# Fitting a nanobody to the pockets and charged rim of GABARAP

This site on gamma-aminobutyric acid receptor-associated protein (GABARAP) posed a problem of mixed chemistry. Its hydrophobic pockets lay among lysines, arginines and a few acidic residues, so a nanobody covering the oily surface also had to accommodate the charges beside it. All structures and outcomes here were computed, and none was tested at the bench.

Target sequence: MKWLYKEEHPFEKRRQEGEKIRKKYPDRVPVIVEKAAKARIGDLDKKKYLVPSDLTVGQFYFLIRKRIQLRPEDALFFFVNNVIPPTSATMGQLYQDHHEEDFFLYIAYSDESVYGA

Starting nanobody: QVQLVETGGGLVQTGGSLRLSCKASGRTSDLILAGWFRQAPGKERDFVAKIFLRDGITTYADSVKGRFTISRDNASNMVYLLMNNLKPEDTAVYYCAATALPTLDSEEPSDYDYWGQGTQVTVSS

Modelled complex:
Amino acid sequence: MKWLYKEEHPFEKRRQEGEKIRKKYPDRVPVIVEKAAKARIGDLDKKKYLVPSDLTVGQFYFLIRKRIQLRPEDALFFFVNNVIPPTSATMGQLYQDHHEEDFFLYIAYSDESVYGA
Amino acid sequence: QVQLVETGGGLVQTGGSLRLSCKASGRTSDLILAGWFRQAPGKERDFVAKIFLRDGITTYADSVKGRFTISRDNASNMVYLLMNNLKPEDTAVYYCAATALPTLDSEEPSDYDYWGQGTQVTVSS
């Protein structure tokens, strides 16, 4: 996926920011959330989030649905490294397993269950 | 649903003090971050202070550091703003705000989901 956050911010700046955030807030994880390129779904006005480590992926999913203002019938899927994460995992576990070298976790969202569709 | 209600505003002389209170009611257990904003006449709504409700970590706007203190009492669902050494430029409507999904900076009004109706603070010379 082509991340707008990475295009707008050089790696060293992202790494410095991510490292600082992890030090300042050890029980929270910094997350970048962006719409998948071809997704037909509402935009988020913000892409950088600071979430509690013990928040589940399912709880985070619900909060993002509210921010996009999705109706109950509207589909929403998350992708981390092109794979749909389990909803029972915590954001802390997802971060530990999938954060990038800049100390951010990157999550794409789409209205379709197949990444890149 | 979360409702926020501010109290404690009023008229105070330069150098004086006020304590603002914000009572949260409804589904408050999901709230992660609370803050205060203010809007002076003819200006945009500006960040004043924020507090993470679980661990109490605070952040202040430069213009109020050392004079204002944000605090919370989770048992009563209260957030406070103690304002000391008030100046005429502190005159504004003060708003309490809260969110269940903090952004990284959390210093813009669009970062907050719930808002109070505001309380007027007027600092006279």

Residues were numbered sequentially along each chain, not by an antibody scheme. Each trial modified the best design so far, called the baseline.

At the start, the binder's CDR3 placed Leu101 against target Tyr49 and Phe60, and Leu104 against target Ile21 and Leu50. Its backbone hydrogen-bonded to the target strand at Lys48 and Leu50, while CDR2 covered target Tyr25 and Arg28.

## The Leu63 helix and the CDR2 patch

Trial 1 set R54K+A100F against the starting design, and the variant was predicted to bind tighter. Binder Lys54 kept the salt bridge that arginine had made with target Asp54. Binder Ala100 had only grazed target Leu63, whereas Phe100 lay across Leu63, Lys66 and Arg67 of that helix.

Elsewhere, binder Asp30 gained a salt bridge to target Lys66, Thr59 a hydrogen bond to target Tyr25, and Leu104 a contact with target Pro30, while Leu101 left target Leu63. Covering the helix with a ring plausibly helped, but neither mutation was tested alone. Both entered the baseline.

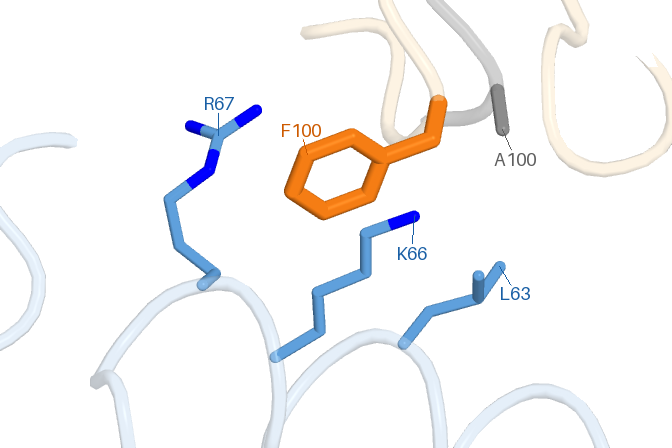
A100F beside target Leu63, Lys66 and Arg67, with the old side chain gray, the new one orange and target residues blue. The close-ups each come from a single predicted structure, whose polar contacts are dashed; some don't hold up in repeat predictions, and the text doesn't count them.

In trial 2, the D55E variant was predicted to engage the target less strongly than the baseline did. Binder Glu55 kept the salt bridge to target Arg28 and avoided aspartate's close approach to the like-charged target Asp27. However, the binder's Asp30 bridge and Thr59 hydrogen bond disappeared, as did Phe100's contact with target Arg67. The longer side chain may have nudged the whole binder. Asp55 stayed.

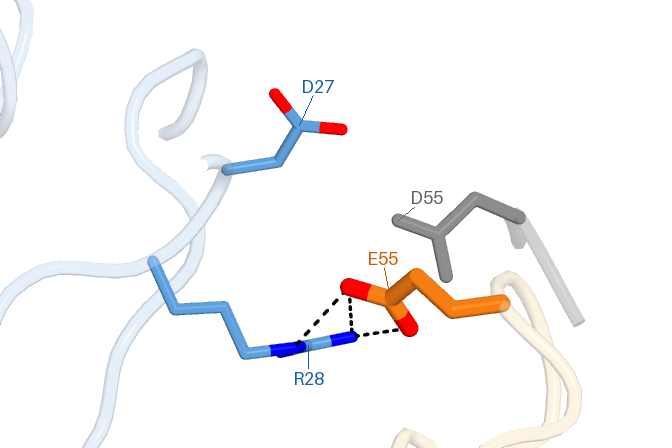
D55E beside target Asp27 and Arg28.

Trial 3 altered the binder by F52Y+P102I, and its modelled grip loosened greatly. Binder Phe52 had rested on target Tyr25 and Arg28, and Pro102 had shared a backbone hydrogen bond with target Leu50. The variant could not be placed reliably. Losing proline's rigidity or adding a hydroxyl to a packed ring could each have been responsible, and both mutations were dropped.

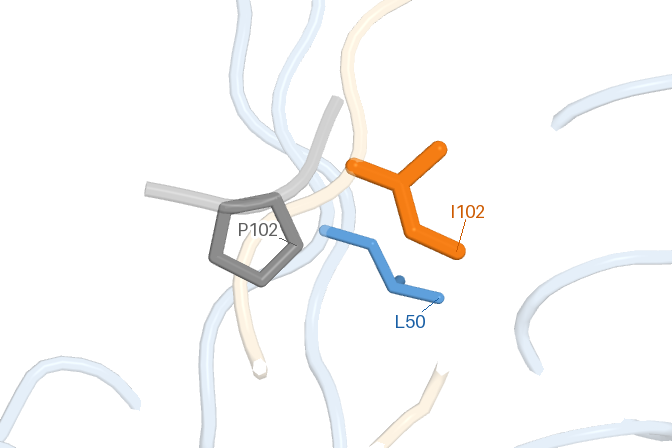
P102I beside target Leu50.

In trial 4, with K50I+T59E, predicted recognition of the target was much poorer. Binder Glu59 still hydrogen-bonded to target Tyr25, now packed against it too, and added a salt bridge to target Lys24. Binder Ile50 lost lysine's marginal touch on Tyr25, and Leu104 lost contact with target Glu17. These changes did not readily explain so large a decline. Neither mutation was kept.

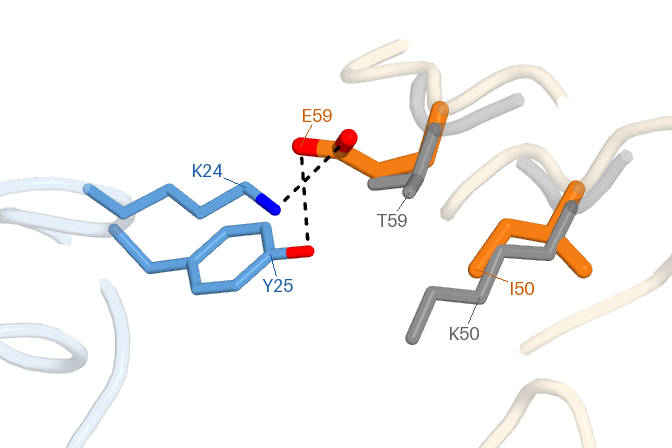
K50I+T59E beside target Lys24 and Tyr25.

## CDR3 beside target Lys46 and Lys66

Trial 5 compared S110Y with the baseline, and the variant was expected to bind far more weakly. Binder Ser110 had hydrogen-bonded to target Lys46; Tyr110 leaned on that lysine and made a hydrogen bond involving the backbone. A small polar group perhaps suited the lysine's surroundings better than a bulky ring. Ser110 remained.

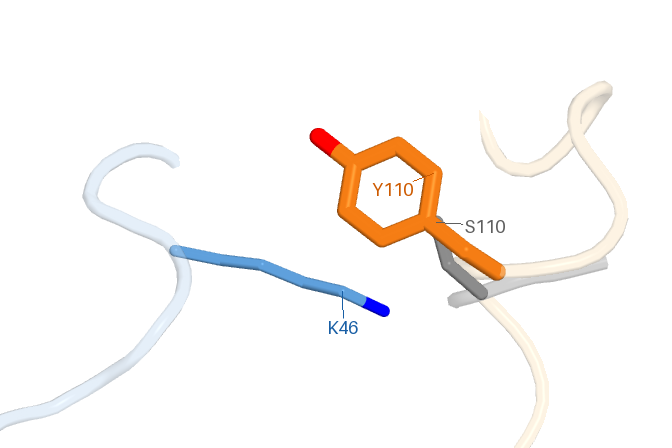
S110Y beside target Lys46.

The F100Y variant of trial 6 was computed to engage the target about as strongly as the baseline did. Binder Tyr100 still covered target Leu63 and Lys66, though no longer Arg67. Either ring seemed adequate on this helix, with no evident benefit from the hydroxyl, and Phe100 was retained.

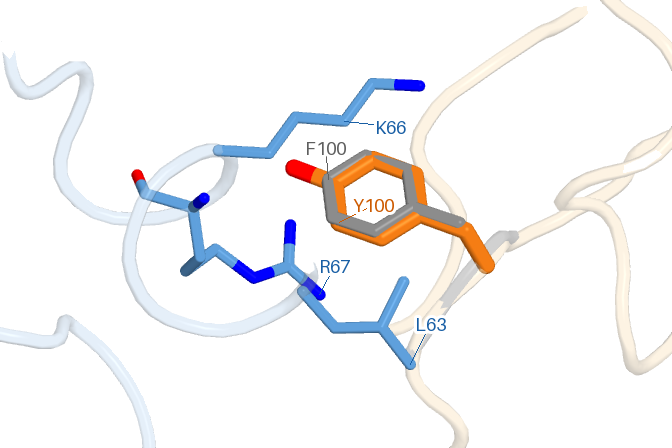
F100Y beside target Leu63, Lys66 and Arg67.

## Target Tyr25 and the neighboring pocket

Trial 7 introduced K54P+I57V, which sharply loosened the predicted grip. Binder Lys54 had paired with target Asp54, and Ile57 had lain against target Tyr25. No dependable bound arrangement emerged for the variant. Proline removed a charge and may have distorted CDR2, while valine offered less packing surface, but their effects could not be separated. The baseline stood.

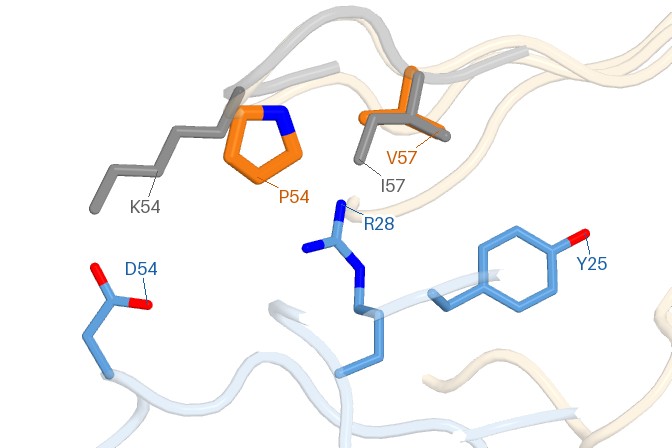
K54P+I57V beside target Tyr25, Arg28 and Asp54.

With F52D+L104A in trial 8, modelled recognition was far poorer. Binder Leu104 had filled a pocket lined by target Glu17, Ile21, Pro30, Lys48, Leu50 and Phe104, near where binder Phe52 covered Tyr25 and Arg28. The variant's position was again uncertain. Alanine would leave the pocket largely empty, and aspartate would put a charge in place of a ring, so either could have hurt. Both were discarded.

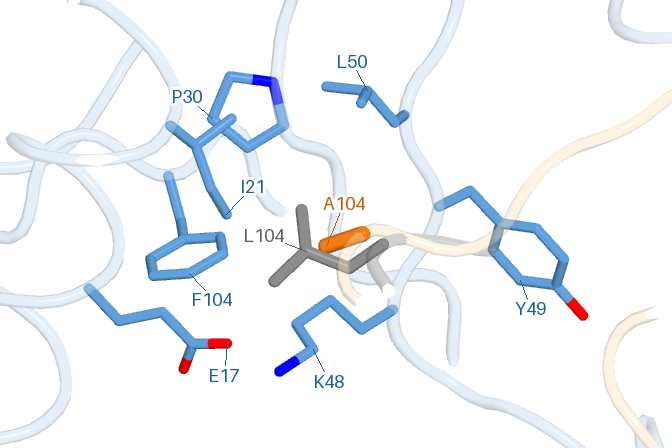
L104A among target Glu17, Ile21, Pro30, Lys48, Tyr49, Leu50 and Phe104.

## The two flanks, at target Arg67 and Arg28

Trial 9 put D113W against the baseline, and the prediction was much weaker binding. Binder Asp113's salt bridge with target Arg67 gave way to tryptophan packing. Binder Leu101 regained target Leu63, Glu108 paired with target Lys46, and Ser110 made a backbone hydrogen bond to Arg67. Meanwhile, the binder lost its Asp30 bridge, its Thr59 hydrogen bond and Phe100's contact with Arg67. Such scattered changes suggested that the large indole shifted the interface. Asp113 stayed.

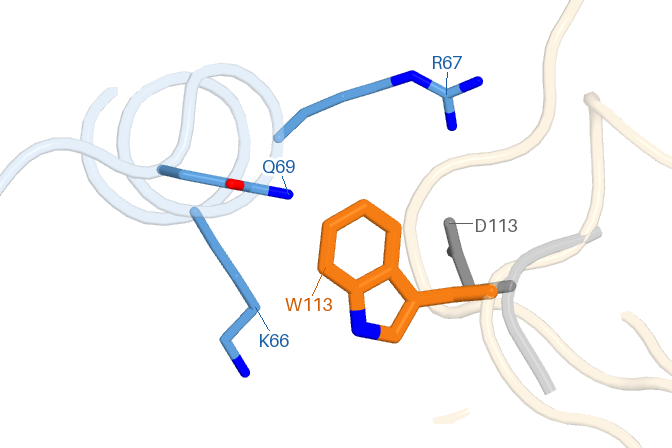
D113W beside target Lys66, Arg67 and Gln69.

In trial 10, the F52W variant was predicted to engage the target more strongly than the baseline did. Binder Trp52 kept phenylalanine's contacts with target Tyr25 and Arg28 and also reached target Leu50. Binder Asp55 no longer sat close to target Asp27. The broader ring probably filled this patch better and may have eased that repulsion. F52W joined the baseline.

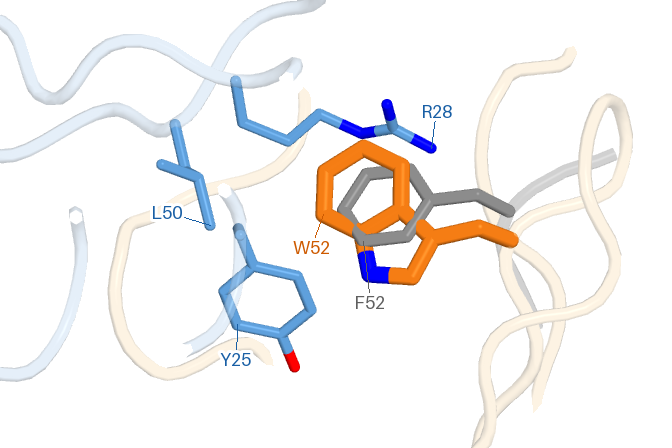
F52W beside target Tyr25, Arg28 and Leu50.

Trial 11 changed the binder by D113L, leaving its computed grip about as it was. Binder Leu113 packed against target Arg67 in place of the salt bridge, and Leu101 gained target Ile64. Nonpolar contact from a side chain smaller than tryptophan apparently made up for the lost charge pair. The mutation was not carried forward.

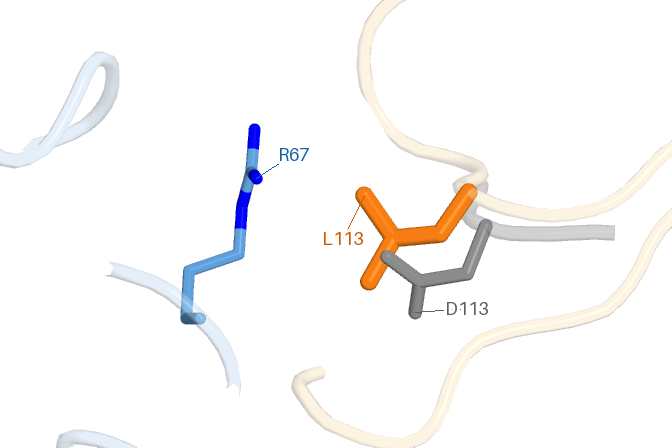
D113L beside target Arg67.

In the Y114Q variant of trial 12, predicted recognition was poorer. Binder Tyr114 had only brushed target Lys66, and Gln114 made no lasting contact, yet the neighboring Asp113 lost its bridge to target Arg67. The tyrosine may have supported the shape of this end of CDR3, and it was kept.

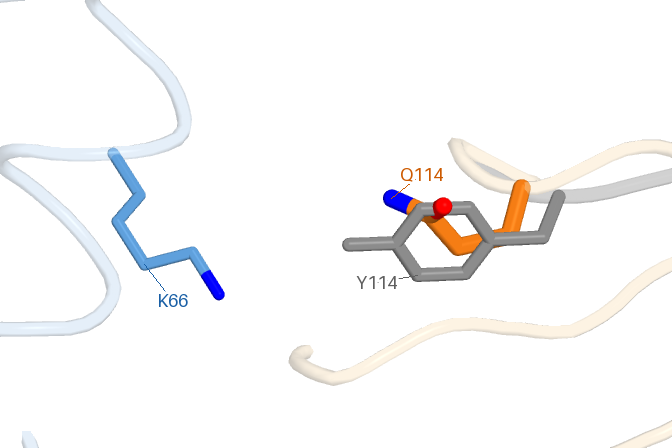
Y114Q beside target Lys66.

## The pockets and their basic rim

Trial 13 tested L101F+L104G against the baseline, and the variant was modelled as binding far more weakly. Binder Phe101 kept leucine's contacts with target Tyr49, Phe60 and Arg67 and added Leu63 and Ile64. Binder Gly104 merely skimmed target Lys48, Tyr49 and Leu50, without leucine's pocket packing or backbone hydrogen bond. The emptied pocket seemed the likelier cause, although L101F was never tried alone. Both leucines stayed.

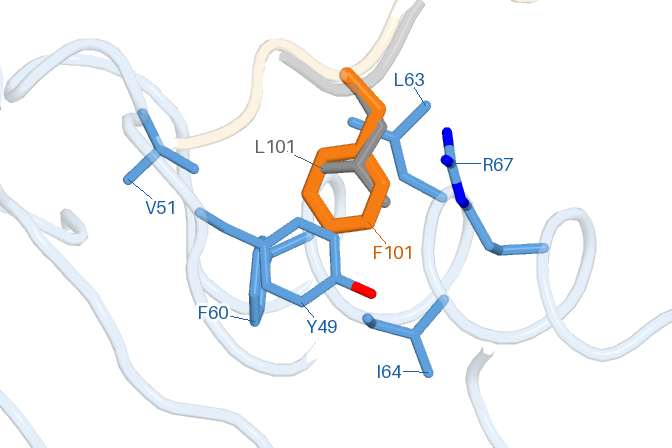
L101F among target Tyr49, Val51, Phe60, Leu63, Ile64 and Arg67.

The D113T variant of trial 14 was expected to engage the target less strongly than the baseline did. Binder Thr113 scarcely reached target Arg67. It supplied neither aspartate's salt bridge nor leucine's packing, which likely explained the decline. Asp113 was retained.

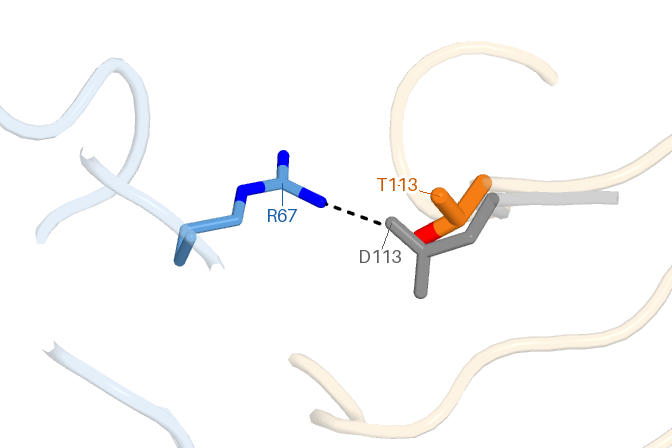
D113T beside target Arg67.

Trial 15 altered the binder by D111L, and its predicted grip slackened greatly. Binder Leu111 lay against target Lys46 where aspartate had formed a salt bridge. Binder Ser110 also lost its hydrogen bond to that lysine, and Leu104 its backbone bond to target Lys48. The charge pair may have held this stretch of CDR3 against the strand. Asp111 remained.

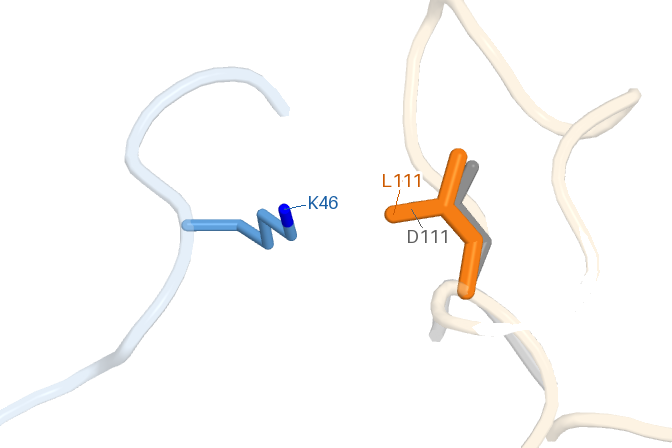
D111L beside target Lys46.

## The whole interface

The best design carried F52W+R54K+A100F. It had a confidently modelled interface and was predicted to bind far better than the start.

Final nanobody: QVQLVETGGGLVQTGGSLRLSCKASGRTSDLILAGWFRQAPGKERDFVAKIWLKDGITTYADSVKGRFTISRDNASNMVYLLMNNLKPEDTAVYYCAATFLPTLDSEEPSDYDYWGQGTQVTVSS

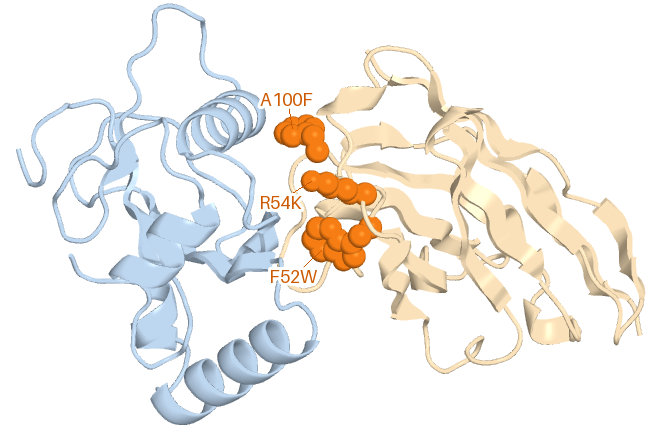
The final complex, with the target pale blue, the binder pale orange and side chains that differ from the start as orange spheres.

The predictions favored a hydrophobic core of binder Leu101 and Leu104 in the pockets, with Pro102 and Leu104 bonded to the target strand's backbone. They favored aromatic rings on either side: tryptophan at binder position 52, over target Tyr25, Arg28 and Leu50, and phenylalanine or tyrosine at 100, over target Leu63 and Lys66. Only the tryptophan's benefit was isolated.

At the rim, they preferred binder Ser110 and Asp111 at target Lys46, Asp55 rather than glutamate at target Arg28, and Tyr114 as a probable loop support. The best design also kept a positive residue at binder position 54, facing target Asp54. Binder position 113 accepted aspartate or leucine against target Arg67, but threonine and especially tryptophan were disfavored.

The predictions argued against crowding target Lys46 or removing its partner Asp111. Less directly, through paired mutations, they argued against shrinking binder Leu104, replacing Pro102 or putting proline at 54. Extra local contact was not enough to favor a design, particularly when established interactions were lost elsewhere.